The target is a flavin reductase family protein from Rhodococcus, and the sequence used here may be one domain of it. The site is a largely hydrophobic patch where beta strands meet neighboring loops, and the binder is a nanobody. All the structures below are models, and every verdict on binding is a prediction drawn from them, not a measurement.

The target sequence: MAAWATGCAVITAEHAGEKVAMVCNSFNAVSLDPLLVSWCAARTSSSIEAWSEVTSWAVHILAEDQQALVEKFSRKGADKFADIDTFTGTNGAPLLDGCSVVLECDTWRRYDGGDHIILVGEVNTLTVNSRKSLVQADGQFLSR

The starting nanobody: EVQLVESGGGLVQAGGSLRLSCVASGIPVRMMFLAWYRQPPGNERDWVATILSKFIVYADSVKGRFTVSRDNAKNTLYLQMNSLEPEDTATYYCWDGFRNIWGQGTLVTVSS

Predicted starting complex, target first:
């Protein structure tokens, strides 16, 4: 089972007709009733306008064999979705295939986090696959 | 200290039913991210079902046959297993996903 404790996730959304994505290592649970999760978007992100405005987005806990997606979504200025198939989620967010856990979220609140925006979302759809999660520790990825 | 203790395993004929219990101590089950896993003899642990907040999700192999529920008064997570098949033979484990804590497991054997 994918362990929530990794804190590392890929966030996706659609904004102004374009797909956006961000790797974050600040993913966290906030509440269980309702189910709320949070993550932080750096104000230096090239997609900060999207993160400031989106009402729907998705969180992906990657599978152990998806390390390459972390590199792809971490690159500056690149077309992050080149050669990546996506699916449209129930909330309209672009979804990545083959992930360990997918959470489809609607924006609950945004908070000022200094050099970040803190996004909180209510989880409306939870998908779990029988895939071991990609785990990041001390800047290295583990397959445990 | 949080502990999970499974019970309810045993021998059952194919087509039968069995209810497993996972009693939690230390934290209310409504506050937990809980899952059922199973380990067939000689194989790795496989995910069976997850309960998190209002969401309950099942592995394809058990959908329609297995049901997860919580009893907050008894601080217990249940796995109701119906229409059991020999392929369901395994040691079943309860898991707390926030704390990465496992119970000791309970053996289910399904005979032909």
């Amino acid at each position: 089972m994918a362990a929530w404790a990794t804190g590392c996730a890929v966030i996706t959304a659609e904004h102004a007709g374009e797909k956006v994505a961000m790797v974050c290592n600040s993913f966290n649970a906030v509440s269980l009733d309702p189910l709320l999760v949070s993550w932080c978007a750096a104000r230096t992100s090239s997609s900060i306008e999207a993160w400031s405005e989106v009402t729907s987005w998705a969180v992906h806990i990657l599978a152990e064999d998806q390390q390459a997606l972390v590199e792809k979504f971490s690159r500056k200025g690149a077309d992050k979705f080149a050669d990546i198939d996506t699916f449209t989620g129930t909330n309209g967010a672009p979804l990545l295939d083959g992930c360990s856990v997918v959470l489809e979220c609607d924006t609950w609140r945004r908070y000022d986090g200094g050099d970040h925006i803190i996004l909180v979302g209510e989880v409306n759809t939870l998908t779990v696959n029988s895939r071991k999660s990609l785990v990041q520790a001390d800047g290295q990825f583990l397959s445990r | 200290e949080v502990q999970l203790v499974e019970s309810g395993g045993g021998l059952v004929q194919a087509g039968g039913s069995l209810r497993l219990s996972c009693v939690a101590s230390g934290i209310p089950v409504r506050m937990m991210f809980l899952a059922w896993y199973r380990q067939p003899p000689g194989n790795e642990r496989d995910w069976v079902a997850t309960i998190l907040s209002k969401f309950i999700v099942y592995a394809d192999s058990v959908k329609g046959r297995f049901t997860v529920s919580r009893d907050n008064a008894k601080n217990t997570l249940y796995l109701q297993m119906n229409s059991l098949e020999p392929e369901d033979t395994a040691t079943y484990y309860c898991w707390d996903g926030f704390r990465n804590i496992w119970g000791q497991g309970t053996l289910v054997t399904v005979s032909s």

Numbering runs sequentially along each chain, with no antibody scheme. At the start, the binder's CDR2 loop lies against the target's L35 and the strand from V123 to V128, while F33 in CDR1 and F98 in CDR3 meet the target's W4. Each candidate is built on the best design so far, the incumbent, and compared with it.

How do L52E and F55M, both in CDR2, alter the interaction? It is predicted to be greatly diminished. The binder's L52 rests against the target's W4, L35 and L126, and its F55 covers L35 and V123 through L126. With both replaced, the model cannot place the nanobody reliably. A charge among hydrophobic side chains and the loss of a broad ring are both plausible causes, but this pair cannot separate them.

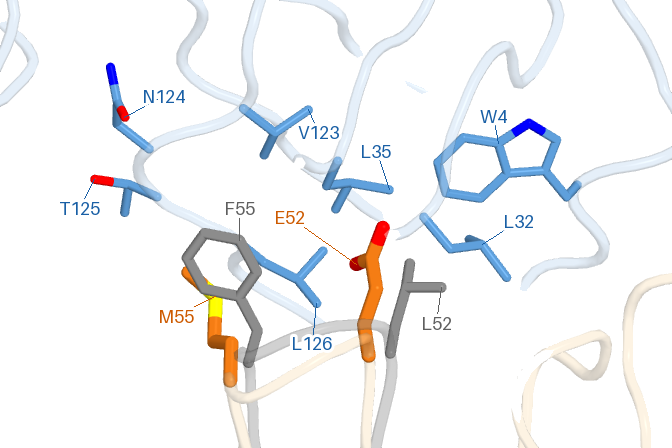
L52E and F55M, with the candidate laid onto the earlier pose near the target's W4, L35 and V123 to L126; old side chains are gray, new ones orange and target residues blue. These views use one predicted model apiece and draw its polar contacts as dashes; only those that persist from model to model count as bonds in the text.

Is N100L, in CDR3, harmful or helpful? Neither, the prediction suggests. The asparagine has no lasting contact with the target, whereas leucine reaches the target's A5 and R144. Those new contacts bring no evident benefit, and the incumbent stays.

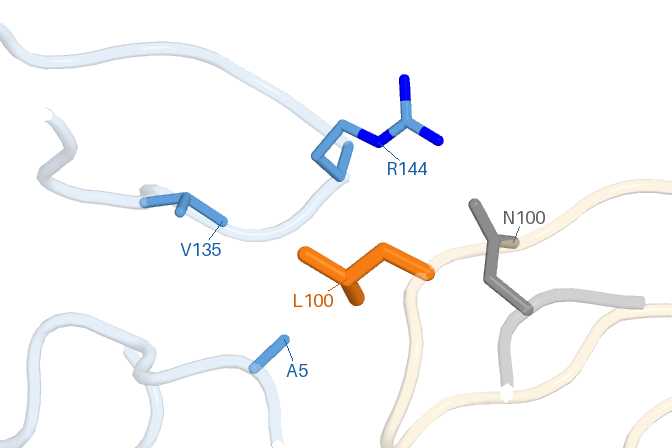
N100L beside the target's A5, V135 and R144.

Would you rate S53A, in CDR2, as positive, negative or null for affinity? Null, by prediction. Serine donates a hydrogen bond to the backbone of the target's L32 and touches L35. Alanine keeps only the L35 contact, so the bond seems dispensable in this pose.

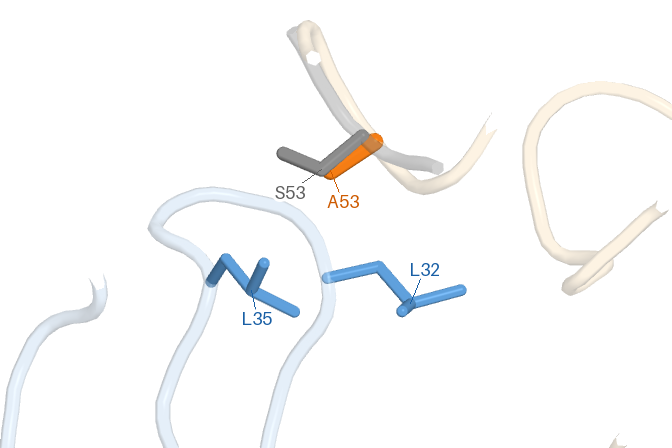
S53A with the target's L32 and L35.

What does F98L, in CDR3, do to the interaction? The modeled interaction weakens. Phenylalanine sits against the target's W4, A29 and L32, and with leucine there the nanobody has no dependable placement. Both residues are hydrophobic, so size or shape probably matters too.

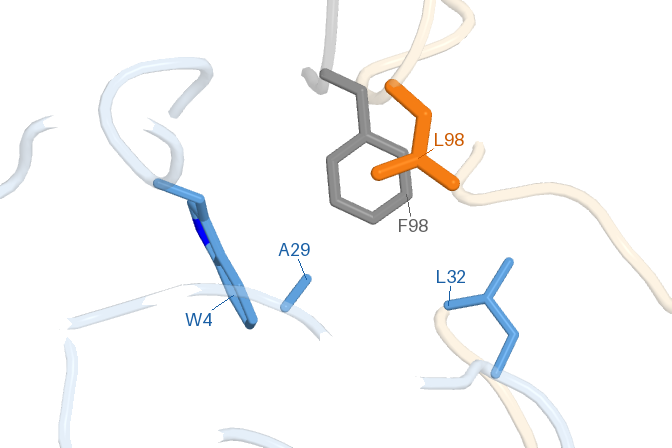
F98L near the target's W4, A29 and L32.

Do F33N in CDR1 and S53A in CDR2 hurt or help? Together they are predicted to do neither. The binder's F33 leans on the target's M1 and W4, while asparagine only grazes W4. A53 again keeps L35 and gives up the bond to L32. The ring's hold on the target's N-terminus appears to count for little, and the starting design remains the incumbent.

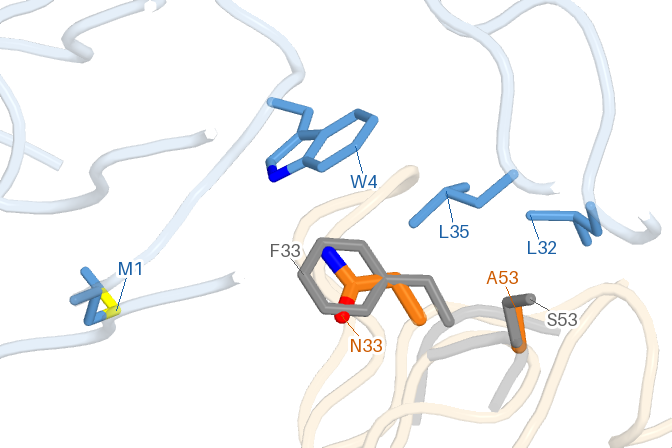
F33N and S53A with the target's M1, W4, L32 and L35.

Is G97Y, in CDR3, positive, negative or null for affinity? Positive, the model says. Glycine has no side chain and merely brushes the target's W4, but tyrosine settles against I61 and V101, hydrophobic strand residues that suit an aromatic ring.

The whole pose shifts as well. The binder's R30 now meets the target's L32, its framework Y37 hydrogen-bonds to the backbone of R131, and its F98 reaches F27, while its L52 loses L126. The gain may come from this reseating as much as from the ring itself. G97Y is carried forward in a new incumbent.

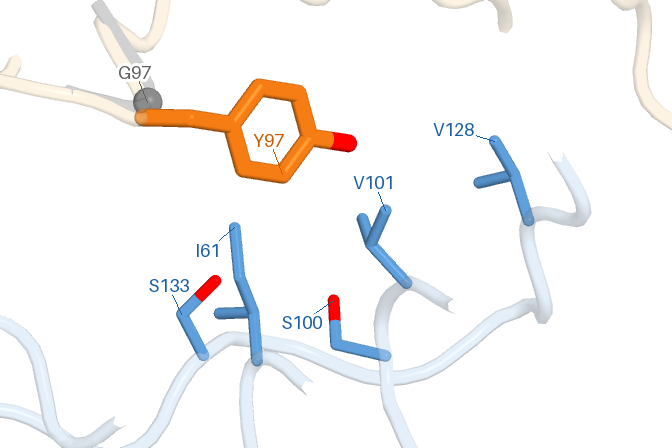
G97Y, with the old binder laid onto the new pose, among the target's I61, S100, V101, V128 and S133.

How does the interaction respond to F55G in CDR2 together with F98L in CDR3? It is predicted to weaken sharply. In the shifted pose, the binder's F55 covers the target's L35, V123, N124 and L126, and its F98 lies along F27, N28 and A29. Without the two rings, the model finds no trustworthy arrangement. F98L was already unfavorable in the earlier pose, so F55G cannot take all the blame.

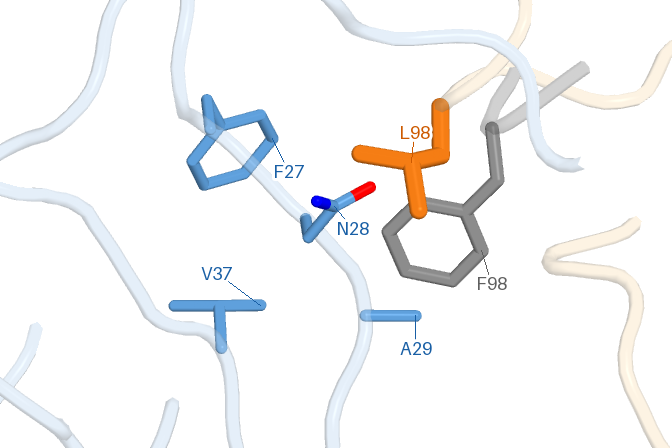
F98L near the target's F27, N28, A29 and V37.

Is S53T, in CDR2, harmful or helpful? Very harmful, according to the prediction. Serine now touches only the target's L35, and threonine touches both L32 and L35, so the contacts do not explain the drop. Since alanine was tolerated earlier, one guess is that a branched side chain is awkward here.

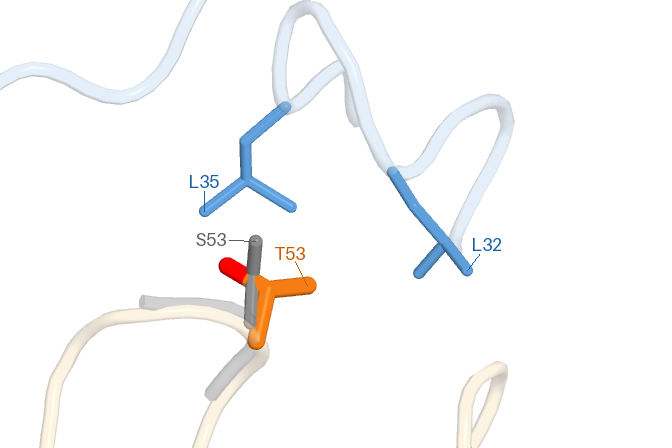
S53T beside the target's L32 and L35.

How would you rate F98T with N100K, both in CDR3? Negative for predicted affinity. Threonine keeps the target's F27 but lets go of N28 and A29. In this pose the binder's N100 touches T6 and V135 and hydrogen-bonds to the backbone of G7, whereas lysine retains just a contact with G7. The binder's Y37 also loses its bond to R131. Both positions cover less of the target, and either could be responsible.

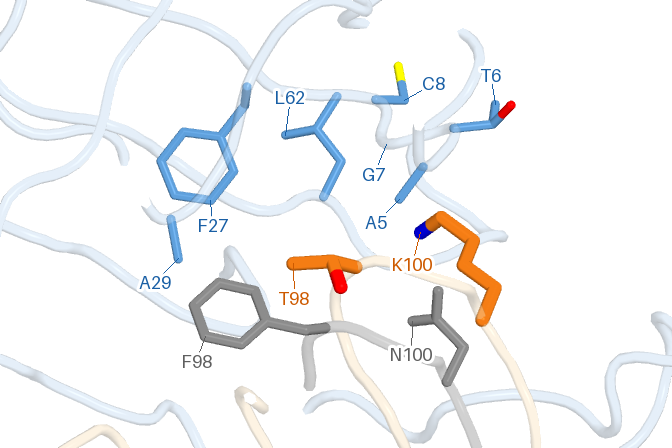
F98T and N100K with the target's A5 to C8, F27, A29 and L62.

How does L52I, in CDR2, alter the interaction? The computed interaction is essentially unaltered. Isoleucine touches the target's L35 just as leucine does, and the binder's neighboring S53 picks up L32. Rearranging a side chain of the same size seems to offer little, so the incumbent keeps its leucine.

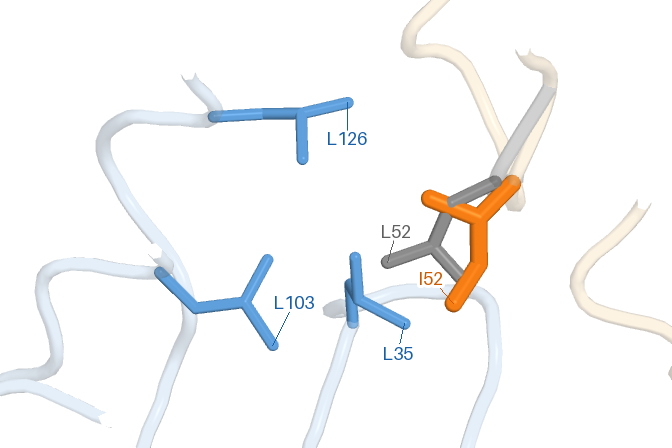
L52I near the target's L35, L103 and L126.

Are F98M and N100L, together in CDR3, harmful or helpful? Helpful, in the model. Methionine holds the target's F27 and N28, though not A29. Leucine gives up the asparagine's hydrogen bond to G7 but nestles against A5, T6, G7 and V135, and its backbone bonds to R144.

That largely nonpolar corner plausibly suits leucine, and flexible methionine may follow the surface beside F27. N100L alone made no difference before the pose shifted, and F98M is never tried alone, so the credit stays with the pair. Both changes join the incumbent.

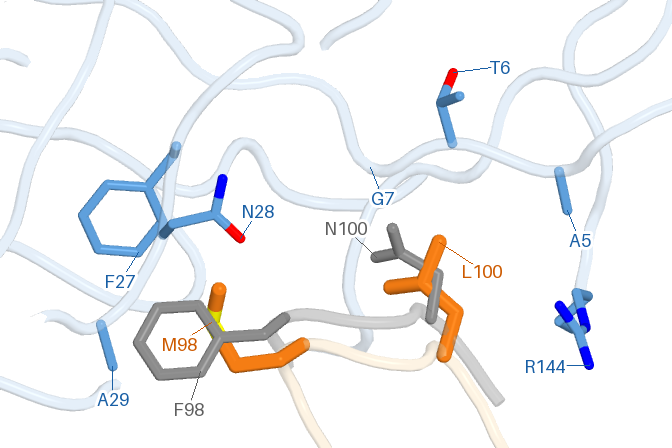
F98M and N100L with the target's A5 to G7, F27 to A29 and R144.

Does L52W, in CDR2, count as positive, negative or null? Positive for expected affinity. Where leucine reaches only the target's L35, tryptophan spans L35, V37, L103 and L126. Its broad indole ring appears to fill a hydrophobic hollow that leucine and isoleucine leave mostly empty. Elsewhere the binder's F33 gains L126 and its S53 gains L32, while its Y97 loses I61. The incumbent now carries W52 too.

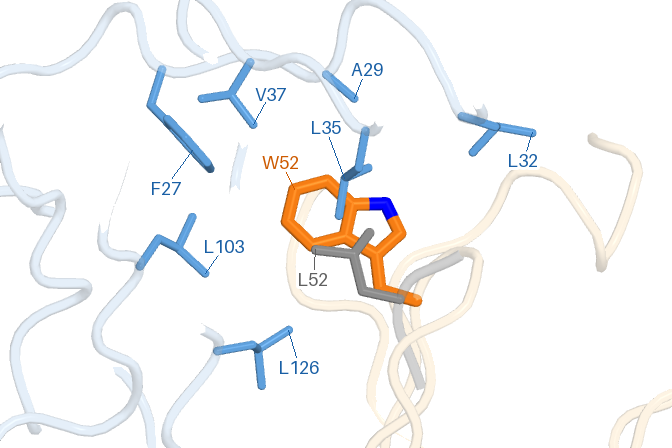
L52W among the target's L35, V37, L103 and L126.

What happens to the interaction with M31E in CDR1 and W52L in CDR2? It is predicted to diminish. Glutamate touches the target's L32, as methionine does. Leucine at 52 falls back to L35 alone, leaving V37, L103 and L126. The binder's Y97 regains I61 and its S53 loses L32. Undoing the tryptophan could account for the decline by itself, so we learn little about the glutamate.

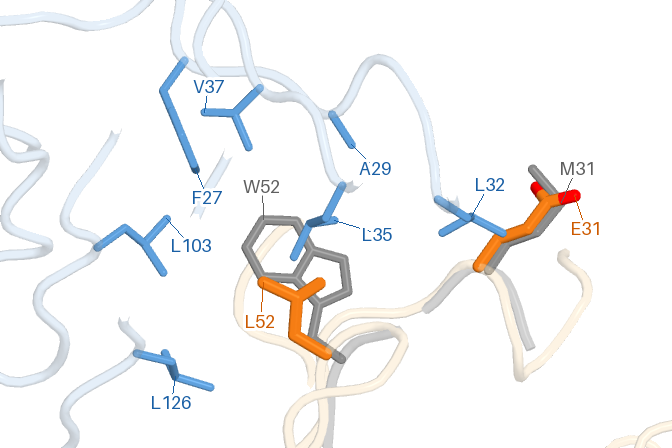
M31E and W52L with the target's L32, L35, V37, L103 and L126.

Do V57Q in CDR2 and L100Y in CDR3 harm or help? They harm, the prediction indicates. Valine rests on the target's V128, while glutamine touches L126 and hydrogen-bonds to the backbone of both L126 and V128. Tyrosine keeps leucine's neighbors, A5 to G7 and V135, but trades the backbone bond to R144 for a bond to G7.

The contacts offer no clear explanation. Buried polar groups must shed their water, which may offset the new bonds, but neither change is tested separately.

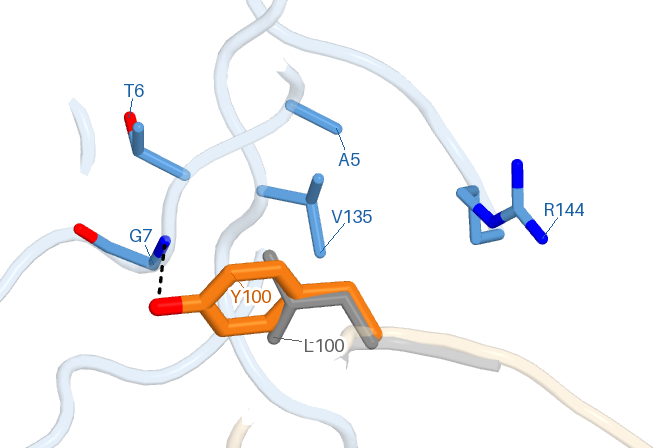
L100Y beside the target's A5, T6, G7, V135 and R144.

Are W52L in CDR2 and M98W in CDR3 positive, negative or null as a pair? Negative for modeled affinity. Tryptophan at 98 adds the target's A29 to F27 and N28, while leucine at 52 again retreats to L35. The binder's F33 and Y97 both pick up I61, but its S53 loses L32 and its L100 loses the bond to R144. Whatever a large ring offers at 98, it does not appear to make up for losing the one at 52.

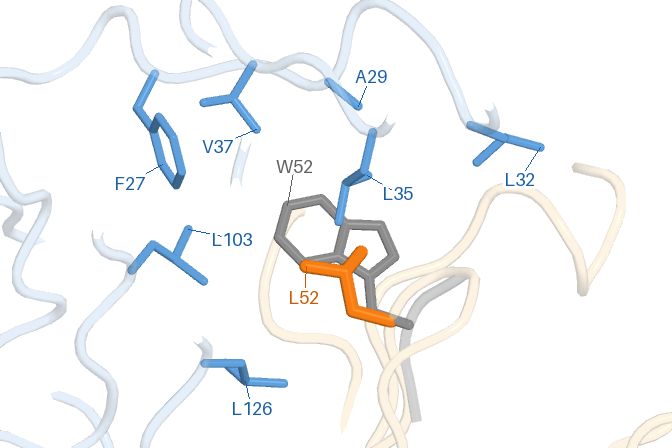
W52L near the target's L35, V37, L103 and L126.

How do R30P in CDR1 and F55R in CDR2 alter the interaction? The predicted interaction is weaker. Proline sits against the target's L32, which the arginine at 30 only skims. Arginine at 55 keeps L35 and hydrogen-bonds to the backbone of V123 and N124, but gives up the phenylalanine's contact with L126.

The rest of CDR2 loosens too: W52 loses the target's L126, S53 loses L35 and V57 loses V128. This suggests that F55 helps seat the loop, although the proline may contribute to the decline.

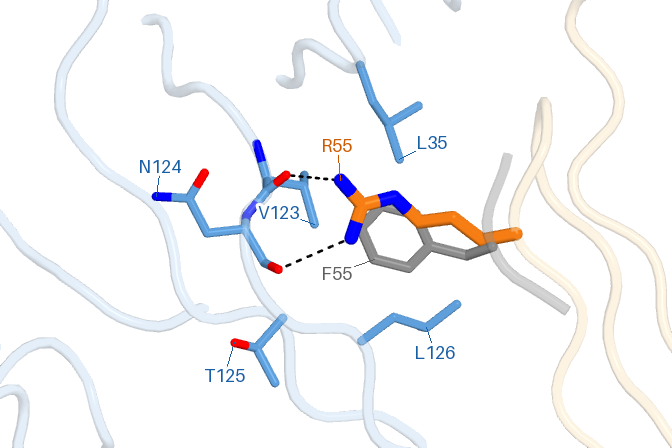
F55R with the target's L35 and V123 to L126.

Is Y97I, in CDR3, harmful or helpful? It is predicted to be very harmful. Tyrosine lies firmly against the target's V101, whereas isoleucine makes only glancing contact with I61 and V101. The effect spreads, with the binder's F33 losing V101, its W52 losing L126 and its V57 losing V128. Isoleucine is hydrophobic but shorter, so the ring's reach and flat shape probably help support this pose.

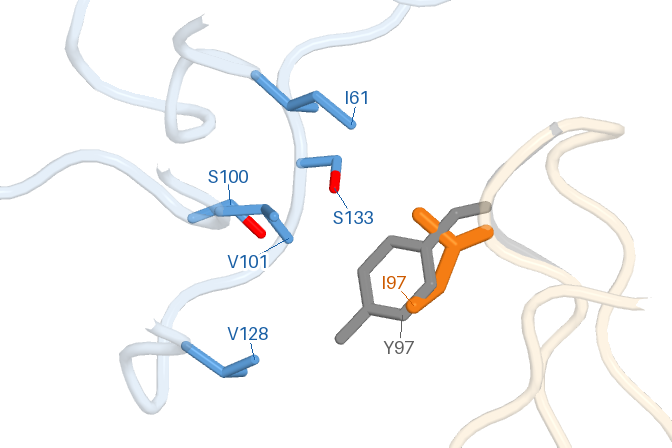
Y97I among the target's I61, S100, V101, V128 and S133.

The best design overall carries L52W, G97Y, F98M and N100L. Its predicted binding is far better than that of the start, and the model is confident about its interface.

The final nanobody: EVQLVESGGGLVQAGGSLRLSCVASGIPVRMMFLAWYRQPPGNERDWVATIWSKFIVYADSVKGRFTVSRDNAKNTLYLQMNSLEPEDTATYYCWDYMRLIWGQGTLVTVSS

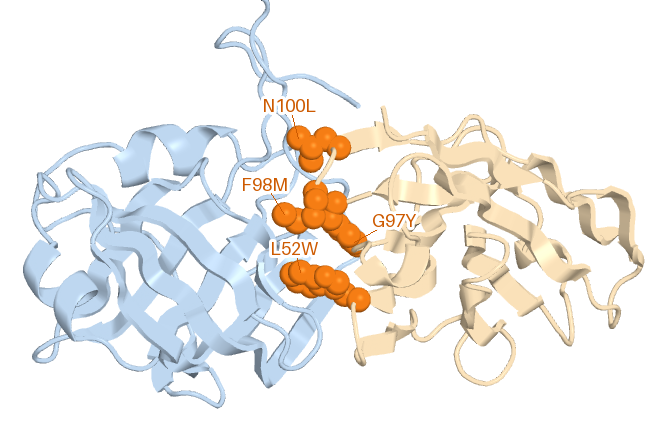
The whole final complex, with the target pale blue, the binder pale orange and the side chains that differ from the start as orange spheres.

So what does this target want from a binder? The predictions favor large aromatic side chains on its hydrophobic strands. The clearest cases are tryptophan at binder position 52, spanning the target's L35, V37, L103 and L126, and tyrosine at 97, against V101. Phenylalanine at 55 looks worth keeping over L35, V123, N124 and L126, though it was only ever replaced alongside another change.

In CDR3, the predictions also favor methionine at 98, against the target's F27 and N28, paired with leucine at 100, against A5 to G7 and V135. Position 53 seems to need a small, unbranched residue. The binder's framework completes the modeled interface, with Y37, W47 and W102 hydrogen-bonding to the target's R131, S130 and R144 respectively.

The predictions argue against isoleucine at 97, threonine at 53, leucine at 98 and a return to leucine at 52. Candidates that put charged or polar residues at 52, 55 or 57 also fared worse, even when they gained hydrogen bonds, though each carried a second change. On this surface, the models favor hydrophobic side chains with the size and shape to fill their particular spot.